The surface we are looking at belongs to a DUF3806 domain-containing protein from Bacteroidota. Much of it is made of loops and strands, which present a phenylalanine, several tryptophans and isoleucines, and a scattering of acidic side chains. A 90-residue minibinder covers it with two helices and a loop near its N-terminus.

Here is the target: MNSDQQKIKSLLTKLVEGQEFKIKPATKEQIDIFTQRAVDNNVDSKVIQQLVDLYEVADFFNYEIIIGFHHCDDLTIFEWWGDKELWLGQRDFNTLRWTNNKFCLGDASTISFSADYEFDTLIELIEGCIKDIDKANYLDQQTK

And here is the starting binder: GKKHKGFVMRRKVNKEDIEELVEMMKDYLENFREQAKNPKNHKIVAKKLEMLKAQFKMYVEKAKDKMDDDLKDRVDDVLDEMDDLLEELQ

Computed backbone of the complex, before any changes:
Amino acid sequence: MNSDQQKIKSLLTKLVEGQEFKIKPATKEQIDIFTQRAVDNNVDSKVIQQLVDLYEVADFFNYEIIIGFHHCDDLTIFEWWGDKELWLGQRDFNTLRWTNNKFCLGDASTISFSADYEFDTLIELIEGCIKDIDKANYLDQQTK
Amino acid sequence: GKKHKGFVMRRKVNKEDIEELVEMMKDYLENFREQAKNPKNHKIVAKKLEMLKAQFKMYVEKAKDKMDDDLKDRVDDVLDEMDDLLEELQ
């Protein structure tokens, strides 16, 4: 497991700490399906590697619809590649995307996928989502 | 289109949170109906709307015991409009 994968595993494990949730990697066959689709669509190899790093740690990480990534072999990821967008998953009422050379959290209500938050790397996207989730949990504790 | 900051996920959902979500879903539906005027957008609007409906229902369920009859009716109206649009996009 490389250092990026160790970081991804640490972040996702911390997020589900204390919950009955198991993080399960994708199989090699499922990752090969994703990789072939990404190569066939000329997705940047650095983006492919970051997503493979995630999928080798966690496939279909879907924690209570708070944050969720699609199965790596789900065609939904590439459904909108005609518009040069990867649809990676969902964060609350927002989409997790890669578009315009950025990993993004965007408003689901617009077709153009205008980004609310943009990140250079997948790890930074995951960290950003966790920061928002941690803030929400802290506020719930104070409003008891 | 008008951007909406996503609802901050909290484990304790109250009546006022659902009232805000109802208005947010109405704004989303208005945006989706405009975008659906172009048939090219039907598939992506349907997919996004399914995602939003599932998320909205989860929050409503968390607060169901805290809603009065008027809010329940407003929630049902939003859900019905979501379903109507989804049928149009088929």

All the structures and changes in binding we discuss are computed, not measured.

At the outset, the binder's first helix runs from target Phe93 to the target loop spanning Asp107 to Ile111. Its second helix crosses target Trp80 and Trp87 and returns to Phe93. Each step makes one edit to the best design so far, which we call the baseline.

## Step 1: M9L

We begin in the binder's loop, where Met9 rests against target Ile66. What is modeled here is M9L, and it appears to leave binding essentially unaffected.

Leucine keeps that contact and also touches target Asp92, while binder Lys3 loses its salt bridge to target Asp116. One medium-sized hydrophobic residue seems able to stand in for another. We keep Met9.

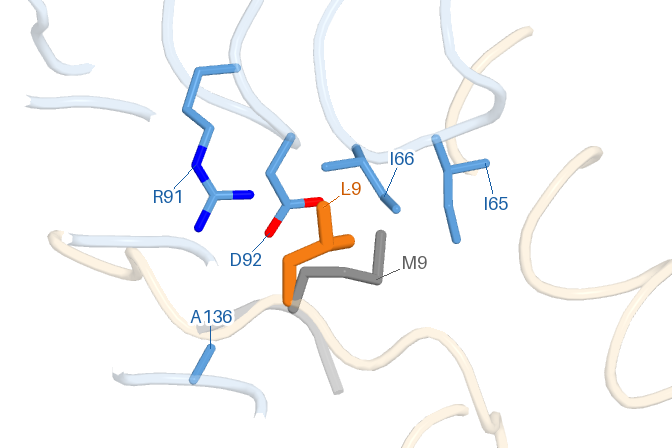
M9L near target Ile66 and Asp92, with the old side chain in gray, the new one in orange and target residues in blue. These views use one predicted model apiece and draw its polar contacts as dashes; the text goes by what most predictions agree on, which may be fewer bonds.

## Step 2: Q55L

Gln55, on the binder's second helix, touches target Phe93 and hydrogen bonds to target Gln90, Asp92 and the backbone of Ile65. As modeled, the Q55L variant is likely to bind about as well as the baseline.

Leucine stays against Asp92 and Phe93 but cannot make those bonds. Hydrogen bonds at an interface must repay the cost of shedding water, so their net worth here may be small. The baseline stands.

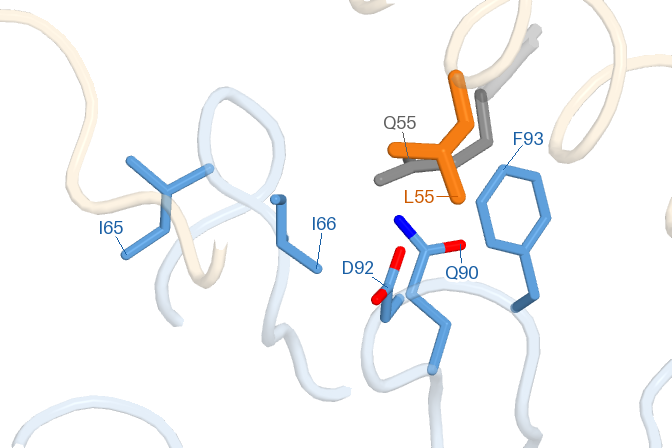
Q55L among target Ile65, Gln90, Asp92 and Phe93.

## Step 3: N41F

Near the start of the second helix, binder Asn41 lies against target Ile111. Swap in N41F and we end up with a stronger predicted binder.

Phenylalanine meets the same isoleucine, and its ring is plausibly a better partner for that hydrocarbon than a polar amide. Contacts also shift in the binder's loop, and binder Tyr28 loses its hydrogen bond to target Asp107, so the cause may not be purely local. N41F joins the baseline.

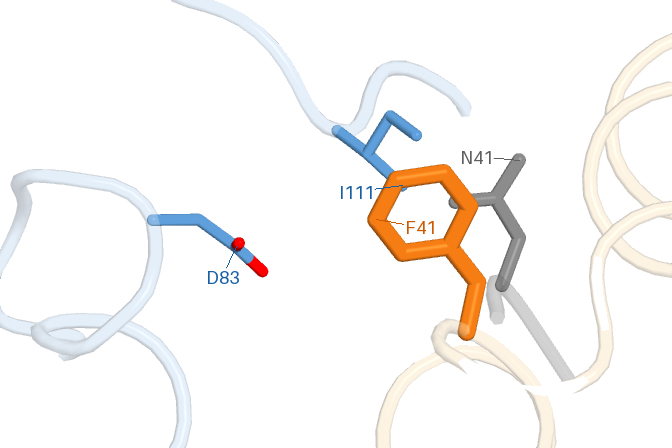
N41F with target Ile111 and Asp83.

## Step 4: K48L

Binder Lys48, in the second helix, lies against target Trp80 and Trp87 and hydrogen bonds to the target backbone at Ala108 and Thr110. Its charge sits near target Arg97. The K48L variant is predicted to show stronger binding than the baseline.

Leucine gives up the hydrogen bonds but stays on the tryptophans, and binder Tyr28 regains its bond to target Asp107. A likely reading is that we preserve the nonpolar packing and remove a repulsion between positive charges. We carry K48L forward.

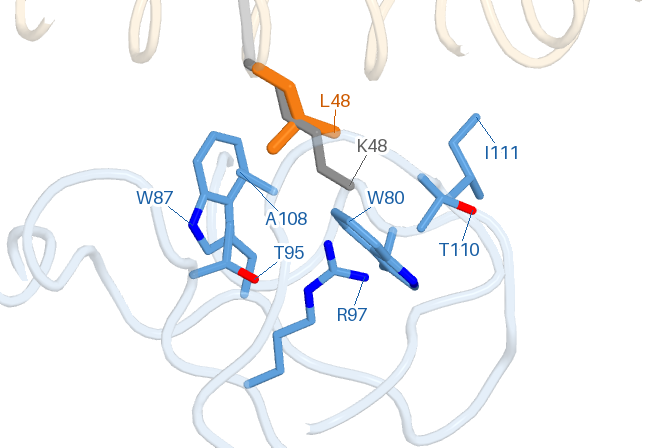
K48L surrounded by target Trp80, Trp87, Arg97, Ala108 and Thr110.

## Step 5: M51S

One turn along, binder Met51 reaches across target Trp87, Gln90 and Thr95. This time we model M51S, and it appears to impair binding.

Serine makes a hydrogen bond to Gln90, but binder Gln55 loses its own bond to that residue, and the methionine's packing is gone. The short side chain probably leaves a gap that a polar contact cannot make up for. Met51 stays.

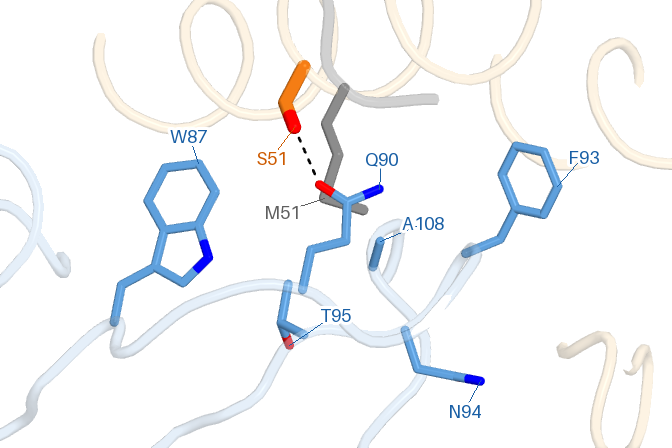
M51S facing target Trp87, Gln90 and Thr95.

## Step 6: Q35T

On the first helix, binder Gln35 touches target Thr110 and Ile111 and hydrogen bonds to the target backbone at Ser109 and Ile111. The Q35T variant is expected to bind about as well as the baseline.

Threonine retains only the contact with Ile111. Perhaps water satisfies that stretch of backbone nearly as well as glutamine does. We leave the baseline alone.

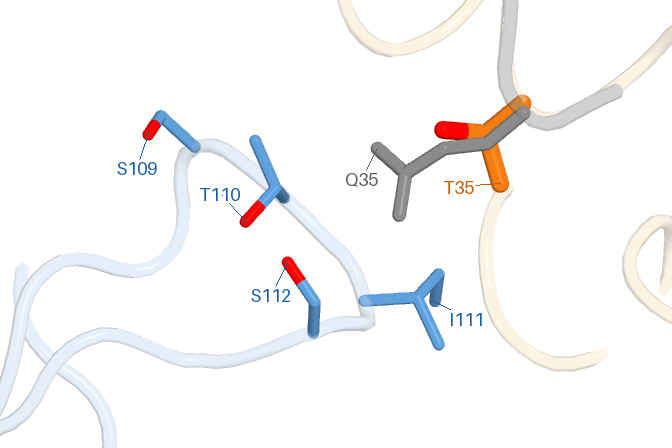
Q35T beside the target loop from Ser109 to Ser112.

## Step 7: L52V

Back on the second helix, binder Leu52 sits against target Phe93. Put in L52V and the binder comes out stronger in the prediction.

Valine still touches Phe93, but look at its neighbors. Binder Tyr28 now contacts Phe93 and hydrogen bonds to its backbone, and binder Phe32 reaches target Ala108. The smaller side chain may give the first helix room to settle onto the target. The baseline now carries N41F, K48L and L52V.

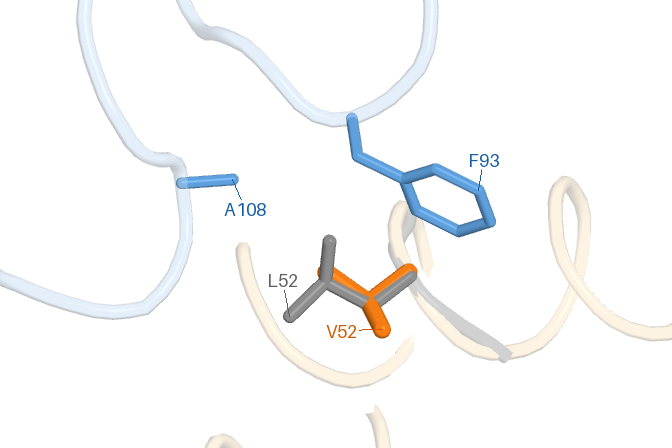
L52V with target Phe93 and Ala108.

## Step 8: K12N

In the binder's loop, Lys12 hydrogen bonds to the backbone of target Lys144. Going by the computed result, the K12N variant will presumably bind on par with the baseline.

Asparagine leans on target Asp140 instead, and binder Arg11 finds a hydrogen bond to target Tyr63. The loop seems to trade one arrangement for an equivalent one, and we keep Lys12.

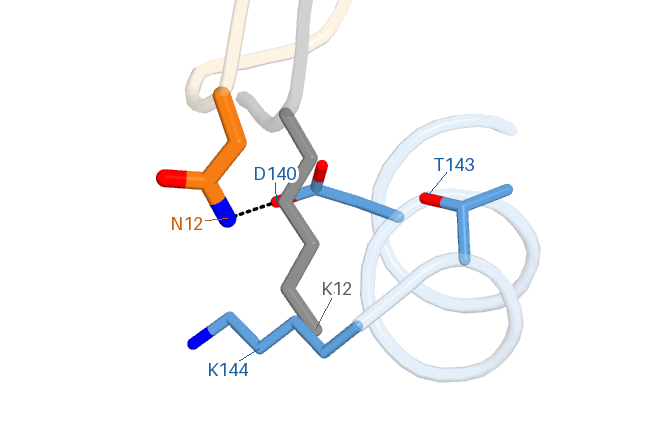
K12N near target Asp140, Thr143 and Lys144.

## Step 9: K3S

Lys3, near the binder's N-terminus, now only grazes target Asp116. We model K3S, and binding appears much the same.

Serine brushes target Asp116 and Tyr117. With the starting salt bridge already absent from the baseline, there is probably little to lose here. The edit is set aside.

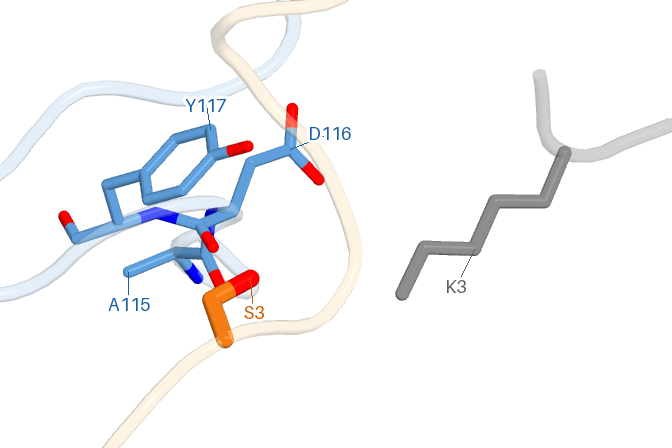
K3S near target Asp116 and Tyr117, with the old binder laid onto the new pose.

## Step 10: K43N

Binder Lys43, on the second helix, forms a salt bridge with target Glu79. The K43N variant is predicted to hold the target about as well as the baseline does.

Asparagine makes no lasting contact with the target, while binder Arg11 gains a salt bridge to target Glu64. Either the original pair is worth little or gains in the binder's loop offset its loss. Lys43 remains.

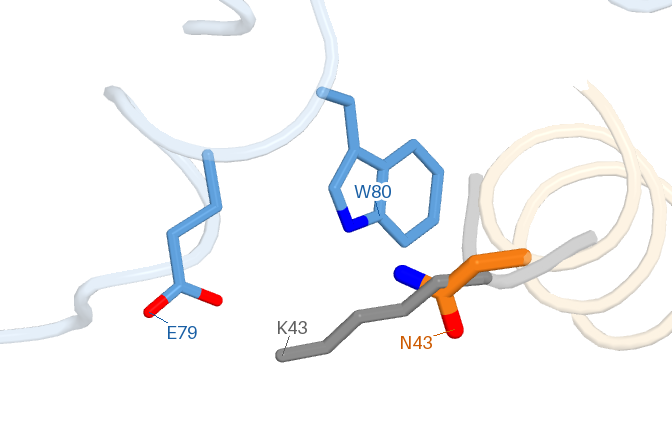
K43N opposite target Glu79 and Trp80.

## Step 11: K40V

A turn earlier, binder Lys40 lies against target Trp81. Swap in K40V and the design is predicted to bind much like the baseline.

Valine loses touch with the tryptophan, and the binder's loop picks up contacts with target Asp92, Leu139 and Thr143. The lysine's contact may simply be peripheral. We do not adopt the edit.

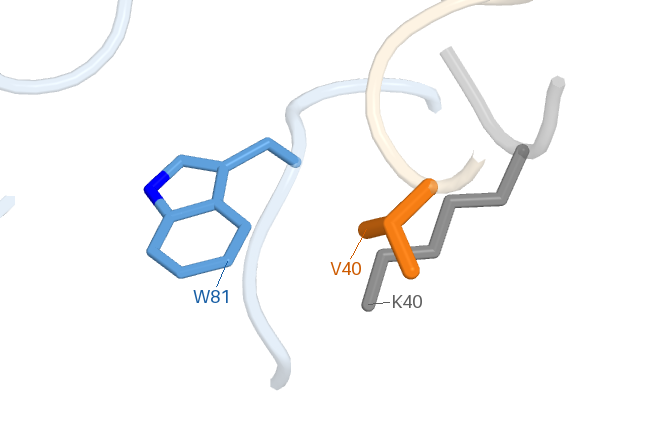
K40V with target Trp81.

## Step 12: R33Y

Arg33, on the binder's first helix, has no regular partner on the target. For R33Y, we can expect binding on par with the baseline.

Tyrosine finds no partner either, which likely explains why so large a change in chemistry matters so little. Arg33 stays.

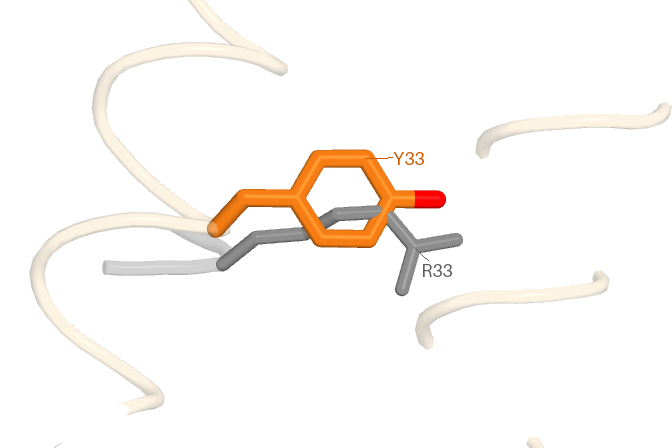
R33Y on the binder, with no target residue close enough to be drawn.

## Step 13: M25Y

Also on the first helix, binder Met25 touches target Phe93. What we model now is M25Y, and it appears to impair binding severely.

Tyrosine still meets Phe93, but binder Tyr28 loses its packing against that ring and its hydrogen bond to target Asp107. Binder Met51 also comes away from target Thr95. The rigid, bulky side chain probably crowds a closely fitted cluster, and new contacts in the binder's loop do not rescue it. We keep Met25.

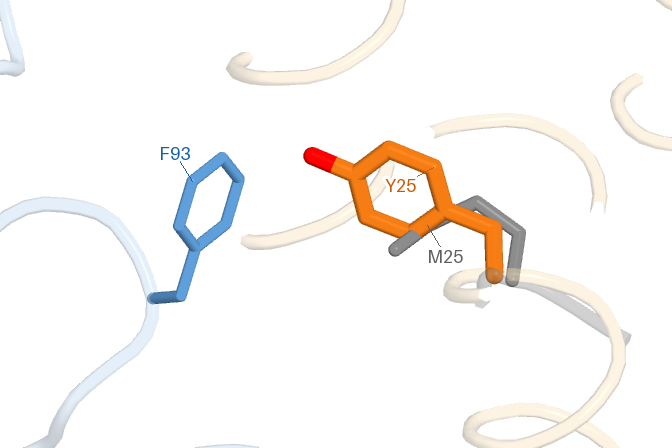
M25Y next to target Phe93.

## Step 14: N31R

Farther along that helix, binder Asn31 hydrogen bonds to target Ser109. As modeled, the N31R variant is likely to bind about as avidly as the baseline.

Arginine keeps the bond and adds a salt bridge to target Asp107. The cost of desolvating and ordering a long, charged side chain may cancel the benefit. The baseline is unchanged.

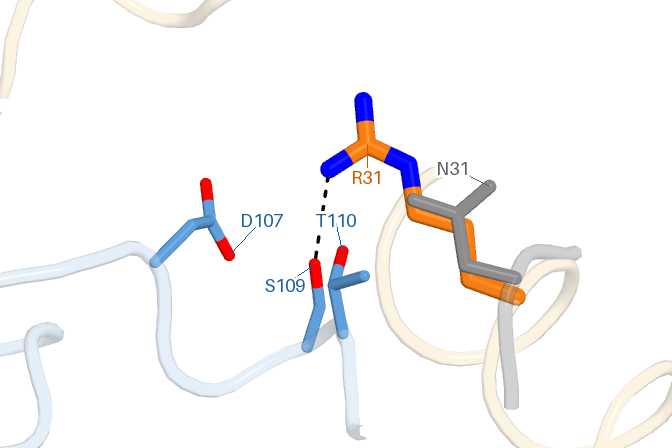
N31R with target Asp107, Ser109 and Thr110.

## Step 15: K12Q

We return to Lys12 in the binder's loop and its bond to the backbone of target Lys144. Bring in K12Q and predicted binding ends up about where it was.

Glutamine only skims target Asp140 and Lys144. Together with K12N, this suggests that the lysine's hydrogen bond is dispensable. We leave Lys12 in place.

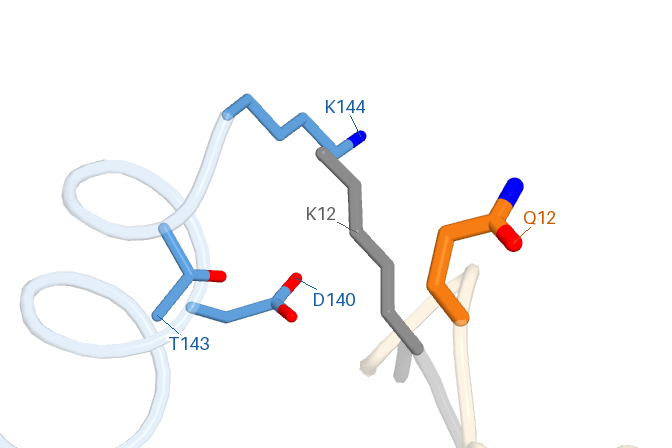
K12Q alongside target Asp140, Thr143 and Lys144.

## Step 16: M58F

Binder Met58, on the second helix, covers target Ile65. The M58F variant is expected to match the baseline in binding.

Phenylalanine covers the same residue and reaches nothing new, so either hydrophobic side chain seems to serve. Met58 is retained.

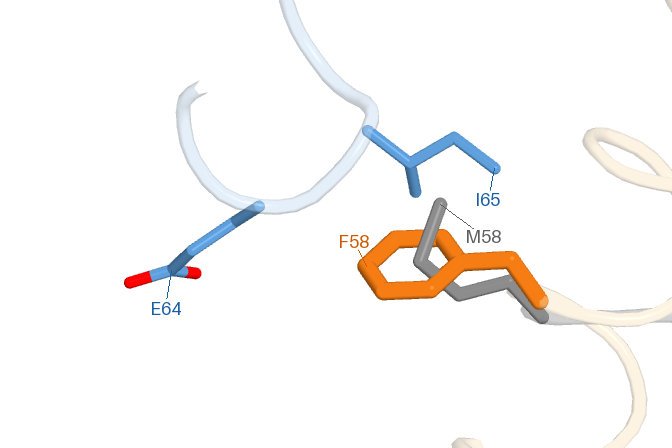
M58F beside target Glu64 and Ile65.

## Step 17: K40A

Here again is binder Lys40, in the second helix, resting on target Trp81. The modeled edit is K40A, and it appears to make little difference to binding.

Alanine hardly reaches the ring. As with valine, we can infer that this contact contributes little, and the baseline stands.

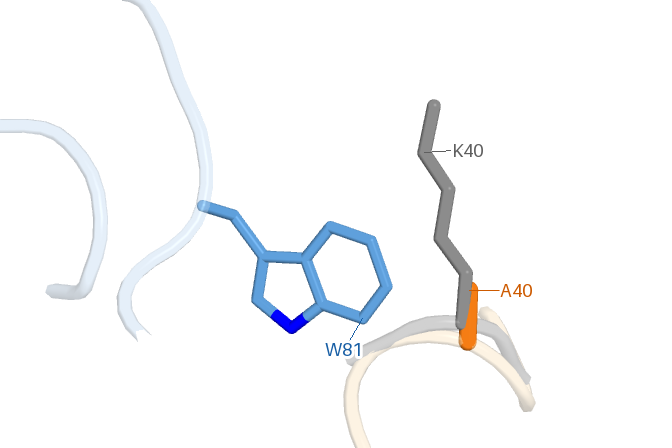
K40A with target Trp81.

## Step 18: K3N

In the binder's loop, Lys3 makes its glancing contact with target Asp116. The K3N variant is expected to bind about as well as the baseline.

Asparagine is just as loosely engaged with Asp116, though other loop residues gain contacts. As with serine, the positive charge seems unnecessary. We keep Lys3.

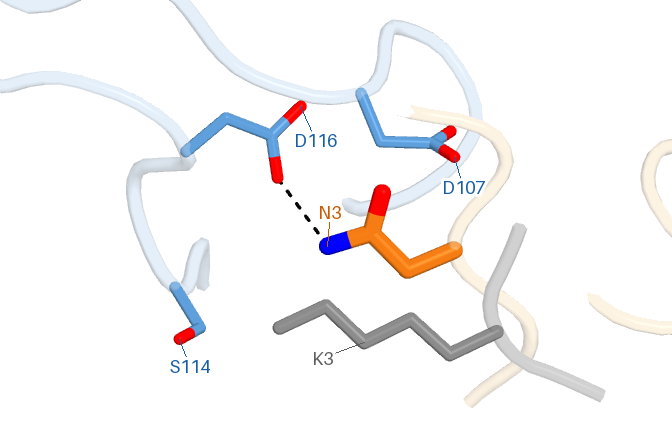
K3N near target Asp107, Ser114 and Asp116.

## What this target wants

The best design in the series carries N41F, K48L and L52V, and it is predicted to bind far better than the start, with a confidently modeled interface.

Here is its sequence: GKKHKGFVMRRKVNKEDIEELVEMMKDYLENFREQAKNPKFHKIVAKLLEMVKAQFKMYVEKAKDKMDDDLKDRVDDVLDEMDDLLEELQ

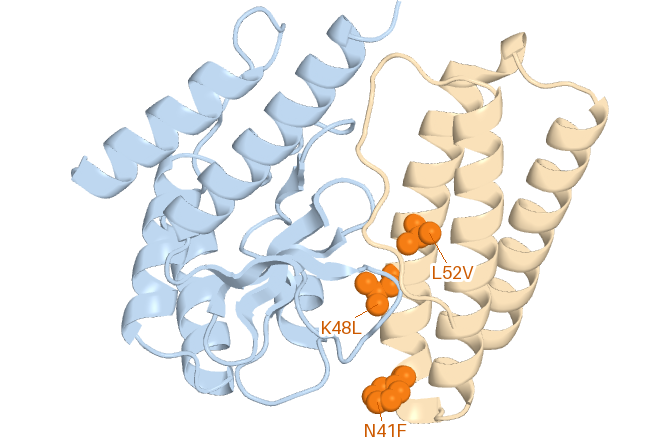
The whole final complex, with the target in pale blue, the binder in pale orange and the side chains that differ from the start as orange spheres.

The predictions favor a closely fitted, largely hydrophobic pocket around target Phe93, lined by binder Leu21, Met24, Met25, Tyr28, Val52, Phe56 and Tyr59. Size seems to matter here: valine is preferred to leucine at position 52, and methionine is strongly preferred to tyrosine at 25. In both comparisons, the favored design has Tyr28 seated against Phe93.

They also favor nonpolar side chains along the binder's second helix. That means an aromatic ring at 41 against target Ile111, an uncharged aliphatic residue at 48 against target Trp80 and Trp87, and a side chain at 51 long enough to cover target Gln90 and Thr95. The edits tried at binder positions 40 and 58, and in the binder's loop, leave predicted binding about the same, as do those that change polar contacts at 31, 35, 43 and 55.

So the designs these predictions favor avoid a positive charge beside target Arg97, a small polar residue at binder position 51, and excess bulk around target Phe93.